Target, an HPr family phosphocarrier protein from Desulfosarcina: MSTRTITLQIVNALGLHARPAAQLAQLAGRAKGGVWIARGAEKINAGSLLDILTLGCMQGETITLSADDTADLDILEQMAGLVRSGFGEP
Starting binder, an antibody Fv with a heavy-chain and a light-chain variable domain: VH: EVKLVESGGGLVKPGGSLKLSCAASGFMDDNDLLSWVRQTPEKRLEWVVSILLGFLESYLDSVKGRFTVSRDNARNILYLQMTSLRSEDTAMYFCARRNVYLPRGTPLDDVWGAGTSVTVSS VL: DVLMTQTPLSLPVSLGDQASISCRSSQTLGESDSNNLLDWFLQKPGQSPKLLIYKASNRASGVPDRFSGSGSGTDFTLKISRVEAEDLGVYYCFQLSQNPYTFGGGTKLEIK

Computed backbone of the complex, before any changes:
Amino acid sequence: MSTRTITLQIVNALGLHARPAAQLAQLAGRAKGGVWIARGAEKINAGSLLDILTLGCMQGETITLSADDTADLDILEQMAGLVRSGFGEP
Amino acid sequence: EVKLVESGGGLVKPGGSLKLSCAASGFMDDNDLLSWVRQTPEKRLEWVVSILLGFLESYLDSVKGRFTVSRDNARNILYLQMTSLRSEDTAMYFCARRNVYLPRGTPLDDVWGAGTSVTVSS
Amino acid sequence: DVLMTQTPLSLPVSLGDQASISCRSSQTLGESDSNNLLDWFLQKPGQSPKLLIYKASNRASGVPDRFSGSGSGTDFTLKISRVEAEDLGVYYCFQLSQNPYTFGGGTKLEIK
């Protein structure tokens, strides 16, 4: 079992629009190595705001967060926390 | 659909100032990447500045400190304040909008204005 | 800065021909399993640029399927399967992977 991946469902009504995308990109930008968001076969660099936005994740969709470097597991958990909380949005 | 109309271009001397406006006919929201792009007399395209979320600004290095982007959400206007103009700033200035968050399966499109001409010459 | 180099500078064609335009970046824009933020634009005389392809291979809204984009990393290609008169103009590639975002120098598609 890998501790480097977390699978989550998008719960907020507006999905990964500009504000949530910016929050995720800010966290991922603090990482030492690569941090990724995957939706199905599509995998993008979570540090790229434009990549997150163009992924187009909507409420109810499943994403997988991953980190290449174990030093970044705390960042991955913080990102997961944002997703689970719906970014503070209804 | 959204239309963009630029204005405020003209002839100025080096060191002068101009303020460009880009009026949008439709709603501009937080998912719009708004940009100023210029085309030089040599037909080179340069991305000058973009703004996302109304505050995340990114500038071409050569214009930092001289150009300032801003938007008036109530009027749907994007501005470019230009100061300390140089001859290399001579170009056609386009306003561009891209909605960067679309539902899956929706092809992306962008909207460009027709441009406003800026000439910096002594 | 990421330098975008287009070839050829001018591409004379007959209507109905296939056309191919190359764009190379001085730095990688991504790997084959990730998004490559590389666009293609067409600028017709007297007009502003119009988006044709985004993310290397996705057609923008209203773009005919005779346009296709491909490539990843540093090498990208735009193909037109059957050139029509409305396809004539200057094609630009554009990267938005790294600041500053940069355009290629353009490729003029014109009649022989």

HPr proteins relay phosphate in bacterial sugar uptake. Every structure and outcome below was computed by a structure prediction model, and none has been checked by experiment. Residues are numbered sequentially along each chain.

The site on the target joined a largely oily helical surface (A18, L49, L50, L53) to neighboring loops (L14, L16, H17, G56, C57, M58) and a more polar strand region (R39, E42, I44). In the starting model, heavy-chain V100 packed on target L50 and L53, and its neighbor Y101, also in CDR-H3, sat at the center: its ring packed on target L16, H17, L53 and G56, and its side chain hydrogen-bonded to the backbone of L14 and C57. Heavy-chain R104 formed a salt bridge with target E42. On the light chain, K55 hydrogen-bonded to the backbone of T54, and L96 packed on L50.

Each candidate below carried one or more substitutions in the parent, the best design so far. A candidate became the new parent only if it was predicted to be better.

The first candidate carried heavy-chain Y101L in CDR-H3. Predicted affinity fell, and the parent stayed. The model no longer settled on a reliable binding pose, so the new contacts could not be read. Leucine is oily but has no aromatic ring, which may be why it could not replace tyrosine among L16, H17, L53 and G56 of the target.

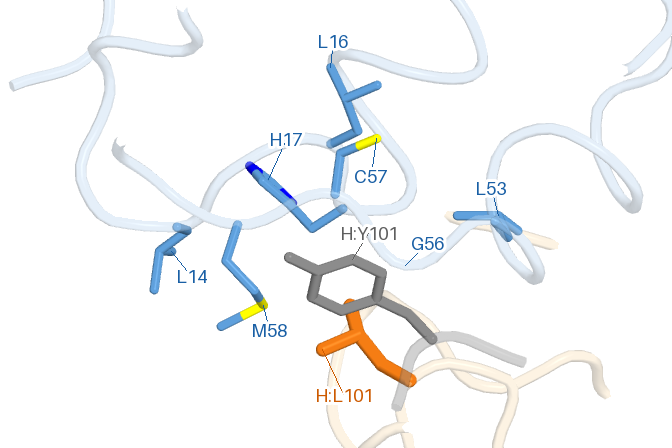
Heavy-chain Y101L near target L14, L16, H17, L53, G56, C57 and M58, with the old side chain gray, the new one orange and the target blue. Only one of the repeated predictions is pictured each time, with dashes for its possible hydrogen bonds; the text follows the consensus of the predictions, so the two can differ.

The next candidate combined heavy-chain L33F (CDR-H1) and Y101V with light-chain K55E (CDR-L2). This set was predicted to be damaging, and the parent was kept. L33 had only grazed target L50, whereas Y101 and K55 both made hydrogen bonds. No dependable pose emerged. Valine is small and ringless, a possible handicap at 101, but the three effects cannot be separated.

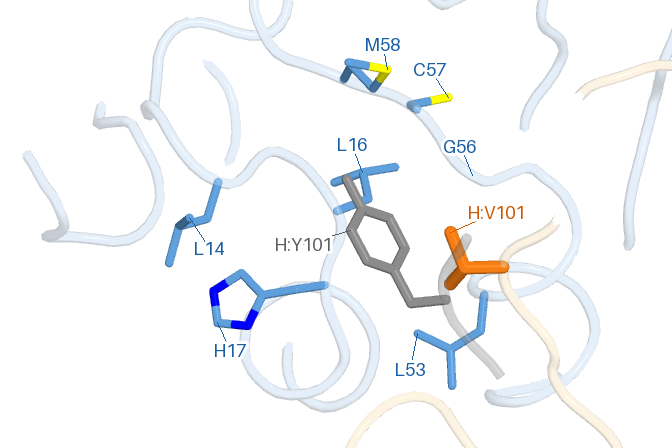
Heavy-chain Y101V near target L14, L16, H17, L53, G56, C57 and M58.

Light-chain L96F, in CDR-L3, came alone. It was predicted to be tolerated, with affinity about level, and was not carried forward. Both side chains packed on target L50, and light-chain S34 newly packed on E42. Since leucine and phenylalanine are both oily, L50 probably accepts either.

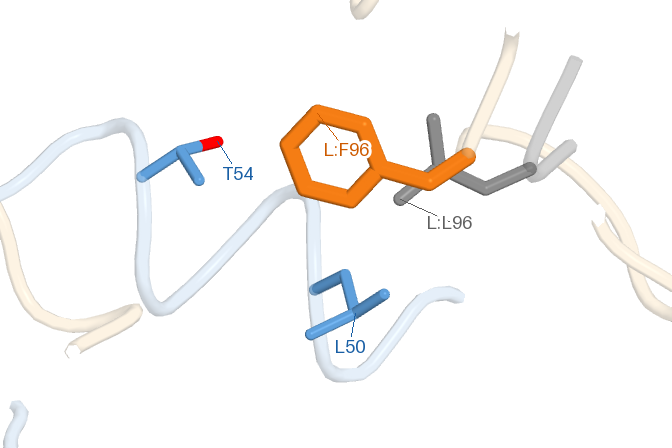
Light-chain L96F near target L50 and T54.

Three heavy-chain substitutions followed together: L33I, Y101F and P103L. Predicted affinity fell, leaving the parent in place. P103, in CDR-H3, had packed on target M58, but the candidate gave no trustworthy pose to show what replaced that contact. The contacts do not reveal which substitution was responsible.

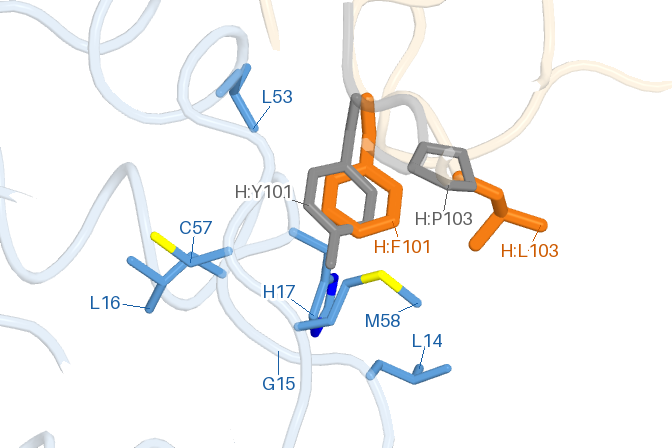
Heavy-chain Y101F and P103L near target L14, G15, L16, H17, L53, C57 and M58.

Heavy-chain Y101E was then joined by light-chain S34G and L37V, both in CDR-L1. The combination was predicted to be worse than the parent, which remained. The two light-chain residues had touched the target only lightly, S34 at K43 and L37 at S48, L50 and D51. Once more the binding pose was uncertain. Glutamate would bring a negative charge into a mostly oily pocket, a likely but unproven cause.

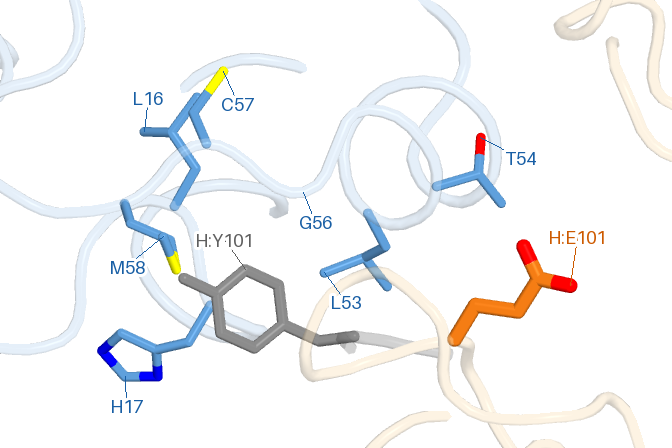
Heavy-chain Y101E near target L16, H17, L53, T54, G56, C57 and M58.

Heavy-chain L33G was tested by itself. Predicted affinity fell sharply, so the parent stood. Glycine removes the whole side chain, and the model lost confidence in the pose. Yet L33 had only brushed target L50, so its contacts do not explain so large a drop.

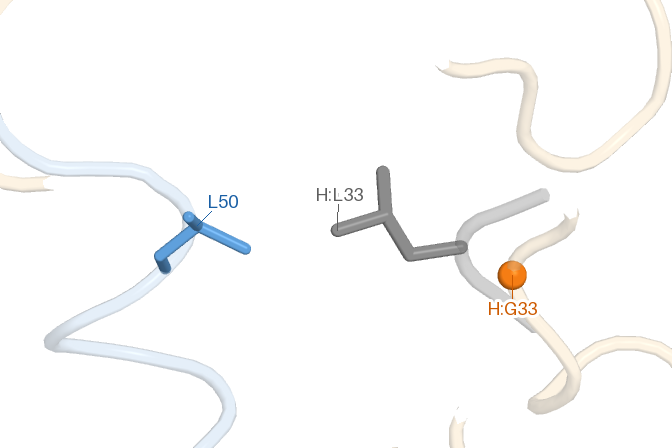
Heavy-chain L33G near target L50, with the variant laid onto the earlier design's pose.

Another triple brought heavy-chain N31T and L102T together with light-chain K55T. It was predicted to be strongly damaging and was dropped. In the parent, the N31 side chain hydrogen-bonded to the backbone of target A18, K55 did the same at T54, and L102 lightly touched G56. No clear pose formed. Threonine is shorter than lysine and uncharged, which may have cost the contact at T54, though the blame cannot be divided.

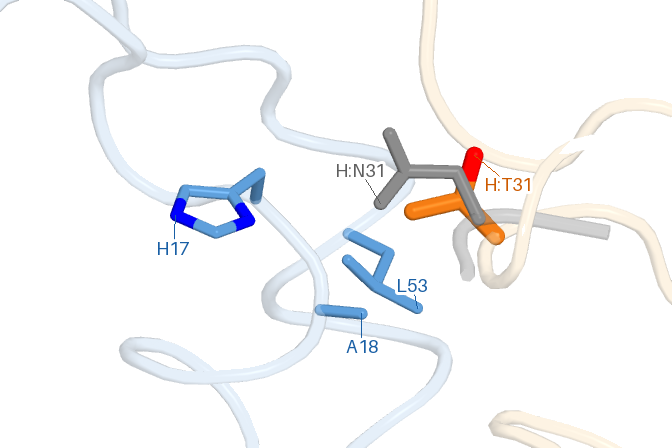
Heavy-chain N31T near target H17, A18 and L53.

Heavy-chain Y101F now appeared on its own. It was predicted to be advantageous and became the new parent. The side-chain hydrogen bonds to L14 and C57 disappeared, but the ring still packed on L16, H17, L53 and G56 and added M58. Next to it, the backbone of V100 hydrogen-bonded to the backbone of target T54. Phenylalanine keeps the aromatic ring without the polar hydroxyl, which probably suits these oily surroundings.

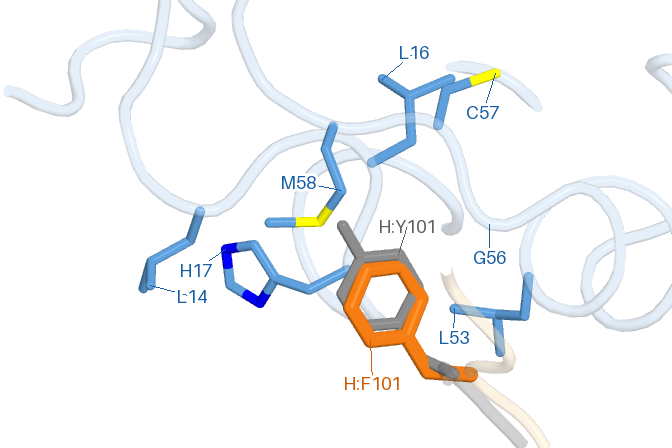
Heavy-chain Y101F near target L14, L16, H17, L53, G56, C57 and M58.

On this parent, heavy-chain V100N changed the neighboring CDR-H3 residue. Predicted affinity was essentially unchanged, and V100 stayed. N100 still packed on target L50 and L53 but lost the backbone bond with T54, while light-chain Y101 came off L50. In exchange, heavy-chain L52 packed on L53 and R104 on R39. These gains and losses may have balanced.

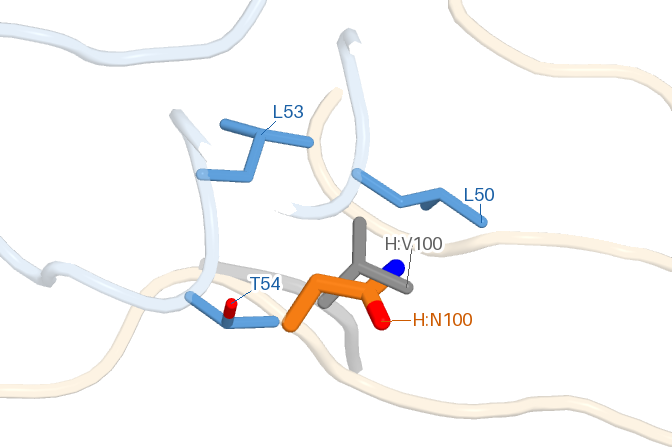
Heavy-chain V100N near target L50, L53 and T54.

Heavy-chain D30F, L102A and R104F were then combined. The set was predicted to be far worse, and the parent was retained. All three original residues had made only light contact: D30 with target A18, L102 with L53, T54 and G56, and R104 with E61. The candidate had no reliable pose. Replacing arginine removes a positive charge near acidic E61, which may have contributed.

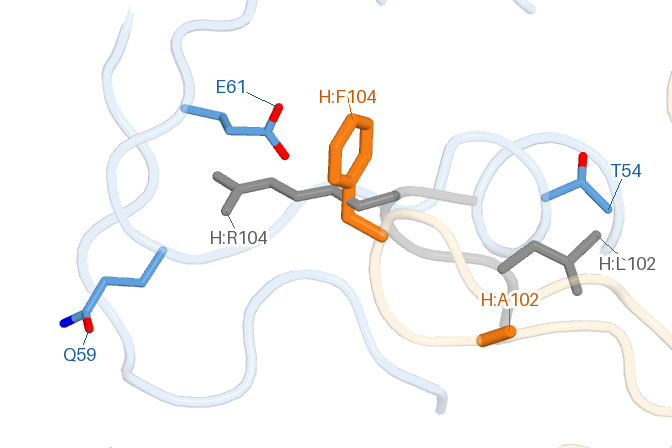
Heavy-chain L102A and R104F near target T54, Q59 and E61.

Heavy-chain F55L was a single substitution in CDR-H2. Predicted affinity rose, and L55 entered the parent. F55 had made no lasting contact, whereas L55 packed on target A18, R19 and A22, although heavy-chain L53 let go of A18. The new oily contact with the two alanines is a reasonable explanation.

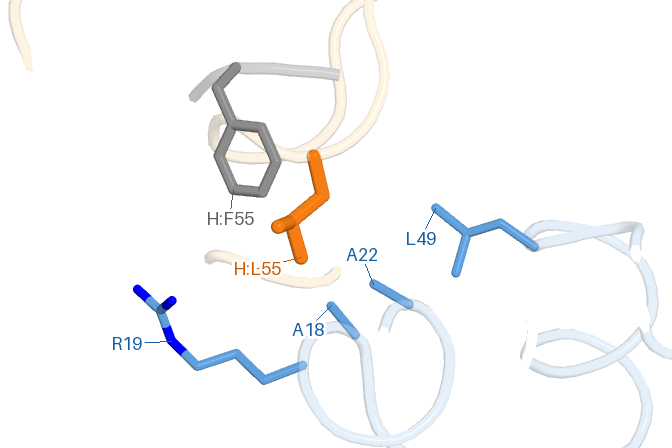
Heavy-chain F55L near target A18, R19, A22 and L49, with the old binder laid onto the new pose.

Heavy-chain D32H was next grouped with light-chain E31P and Y101F. Together they were predicted to be tolerated, with no clear change, and none was kept. Residue 32 made no lasting contact in either form. Light-chain P31 held E31's packing on target W36 and added I44, while F101 still packed on L50. The preserved contacts fit the level result.

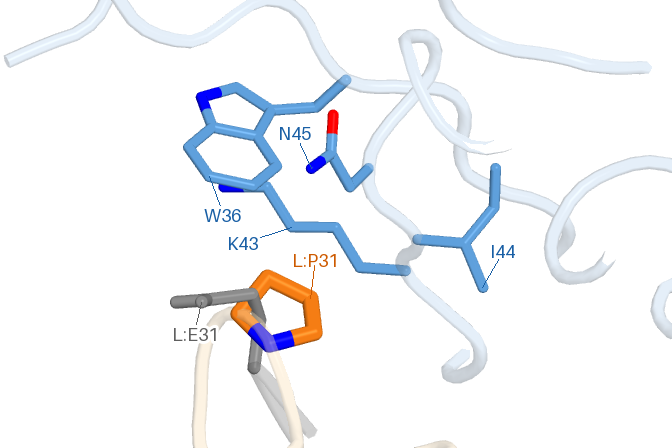
Light-chain E31P near target W36, K43, I44 and N45.

Light-chain E31P returned alongside heavy-chain L53G and P107K. This combination was predicted to be advantageous, and all three substitutions passed into the new parent. P31 again packed on W36, and neither heavy-chain site made lasting contact before or after. Elsewhere, heavy-chain L56 began packing on target L49. The contacts do not show which substitution helped.

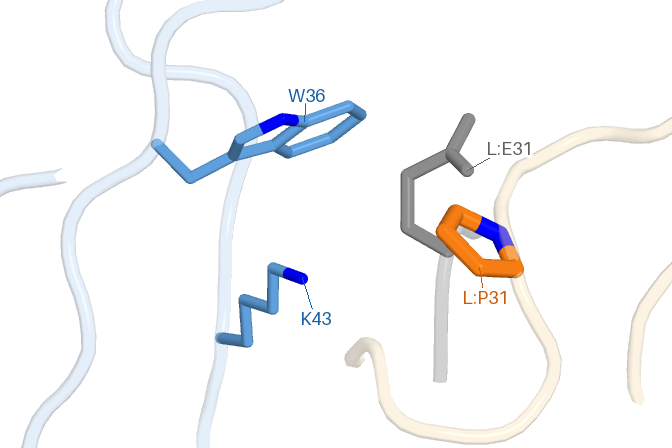
Light-chain E31P near target W36 and K43.

Heavy-chain F101W and L102G were paired with light-chain S34N. Predicted affinity dropped steeply, and the parent was unchanged. W101 packed on target L14, L16, H17, L53 and M58, and its side chain hydrogen-bonded to the backbone of L16. But residue 102 lost its backbone bond with L53 and its packing on T54, heavy-chain L33 left L50, and L55 left A18 and A22. N34 made only light contacts, as S34 had. Glycine's missing side chain may have mattered, but the tryptophan was not tested alone.

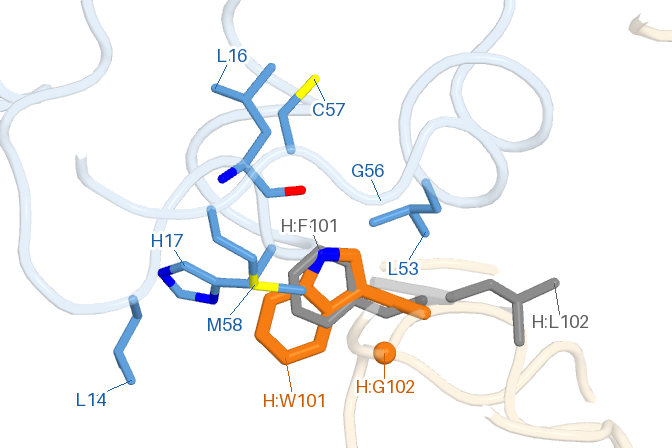
Heavy-chain F101W and L102G near target L14, L16, H17, L53, G56, C57 and M58.

Heavy-chain N31K, L33F and P103L came as another triple. It was predicted to be severely damaging and was rejected. K31 lost the hydrogen bond to A18, and L103 merely skimmed M58, where P103 had packed. F33 still packed on L50, but F101 lost L53, V100 its backbone bond with T54, and L56 its hold on L49. These combined losses plausibly explain the fall without singling out one substitution.

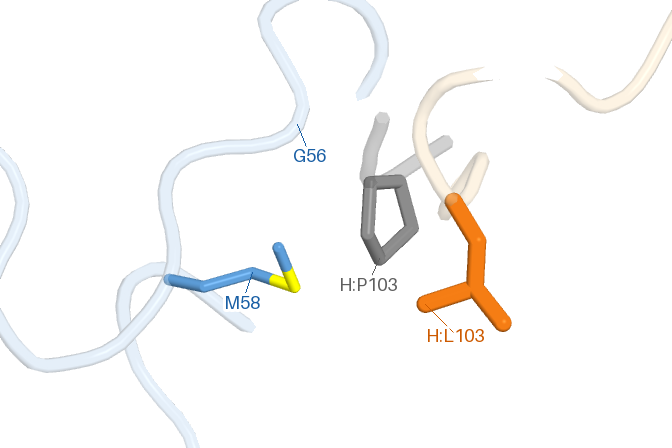
Heavy-chain P103L near target G56 and M58.

Heavy-chain E57I, in CDR-H2, was made alone. It was predicted to be tolerated, about equal to the parent, and was not adopted. E57 had no lasting contact, and I57 only grazed L49. Heavy-chain L55 and L56 lost their packing on the target's helices, while L52 gained A18 and L53 and light-chain S97 hydrogen-bonded to D51. The exchange may have been roughly even.

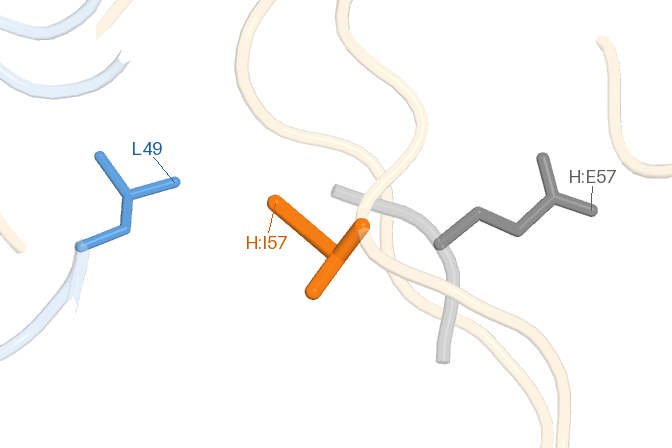
Heavy-chain E57I near target L49.

Light-chain Y101F was next isolated in CDR-L3. Predicted affinity held steady, and Y101 remained in the parent. Both rings packed on target L50, although heavy-chain L33 lost its own contact there. The shared aromatic ring probably matters more than the hydroxyl.

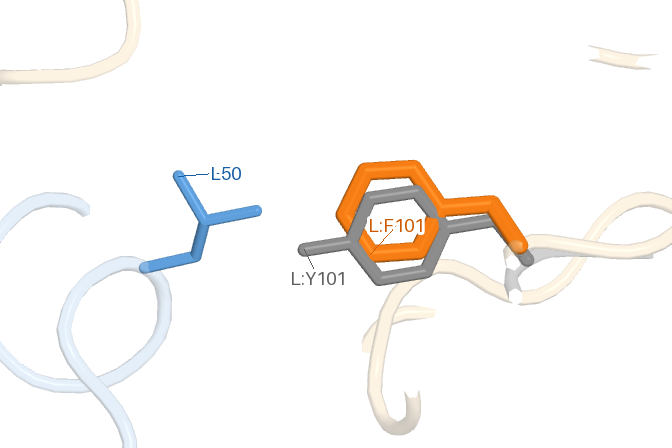
Light-chain Y101F near target L50.

Heavy-chain L55F was combined with light-chain S34P and L37Y. The result was predicted to be neutral, and the parent carried on. F55 packed on A18, R19 and A22. Light-chain Y37 kept D51 and T54 but lost L50, P34 lost S34's light touch, and heavy-chain R104 lost a salt bridge with E61. Retained oily packing at 55 may have helped offset these losses.

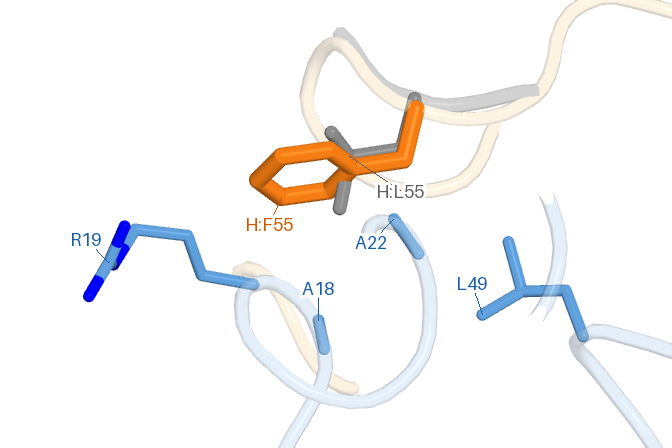
Heavy-chain L55F near target A18, R19, A22 and L49.

The best design overall was therefore the parent carrying heavy-chain Y101F, F55L, L53G and P107K with light-chain E31P. Its predicted affinity was far above the starting design's.

Final design: VH: EVKLVESGGGLVKPGGSLKLSCAASGFMDDNDLLSWVRQTPEKRLEWVVSILGGLLESYLDSVKGRFTVSRDNARNILYLQMTSLRSEDTAMYFCARRNVFLPRGTKLDDVWGAGTSVTVSS VL: DVLMTQTPLSLPVSLGDQASISCRSSQTLGPSDSNNLLDWFLQKPGQSPKLLIYKASNRASGVPDRFSGSGSGTDFTLKISRVEAEDLGVYYCFQLSQNPYTFGGGTKLEIK

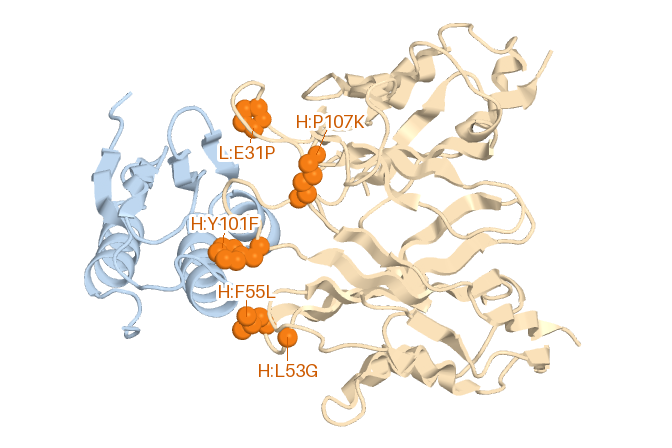
The whole final complex, with the target pale blue, the binder pale orange and the side chains that differ from the start shown as orange spheres.

For this target, the predictions favor an oily center with polar contacts around it. Heavy-chain 101 carries much of that center and favors phenylalanine: leucine alone fell, valine and glutamate fell in company, and tryptophan remains unresolved. Heavy-chain 33 favors leucine over glycine, and 55 favors an oily side chain against A18 and A22. Light-chain 96 and 101 suit L50 with oily or aromatic residues.

Around this center, the predictions support keeping heavy-chain N31 for the A18 backbone, R104 for acidic E61, and light-chain K55, which formed a salt bridge with E42 in the final model. Heavy-chain L102 and P103 also look worth keeping. Replacements at these five positions appeared only in losing combinations, so the evidence is suggestive. What the predictions most clearly advise against is losing the ring at heavy-chain 101 or the side chain at heavy-chain 33.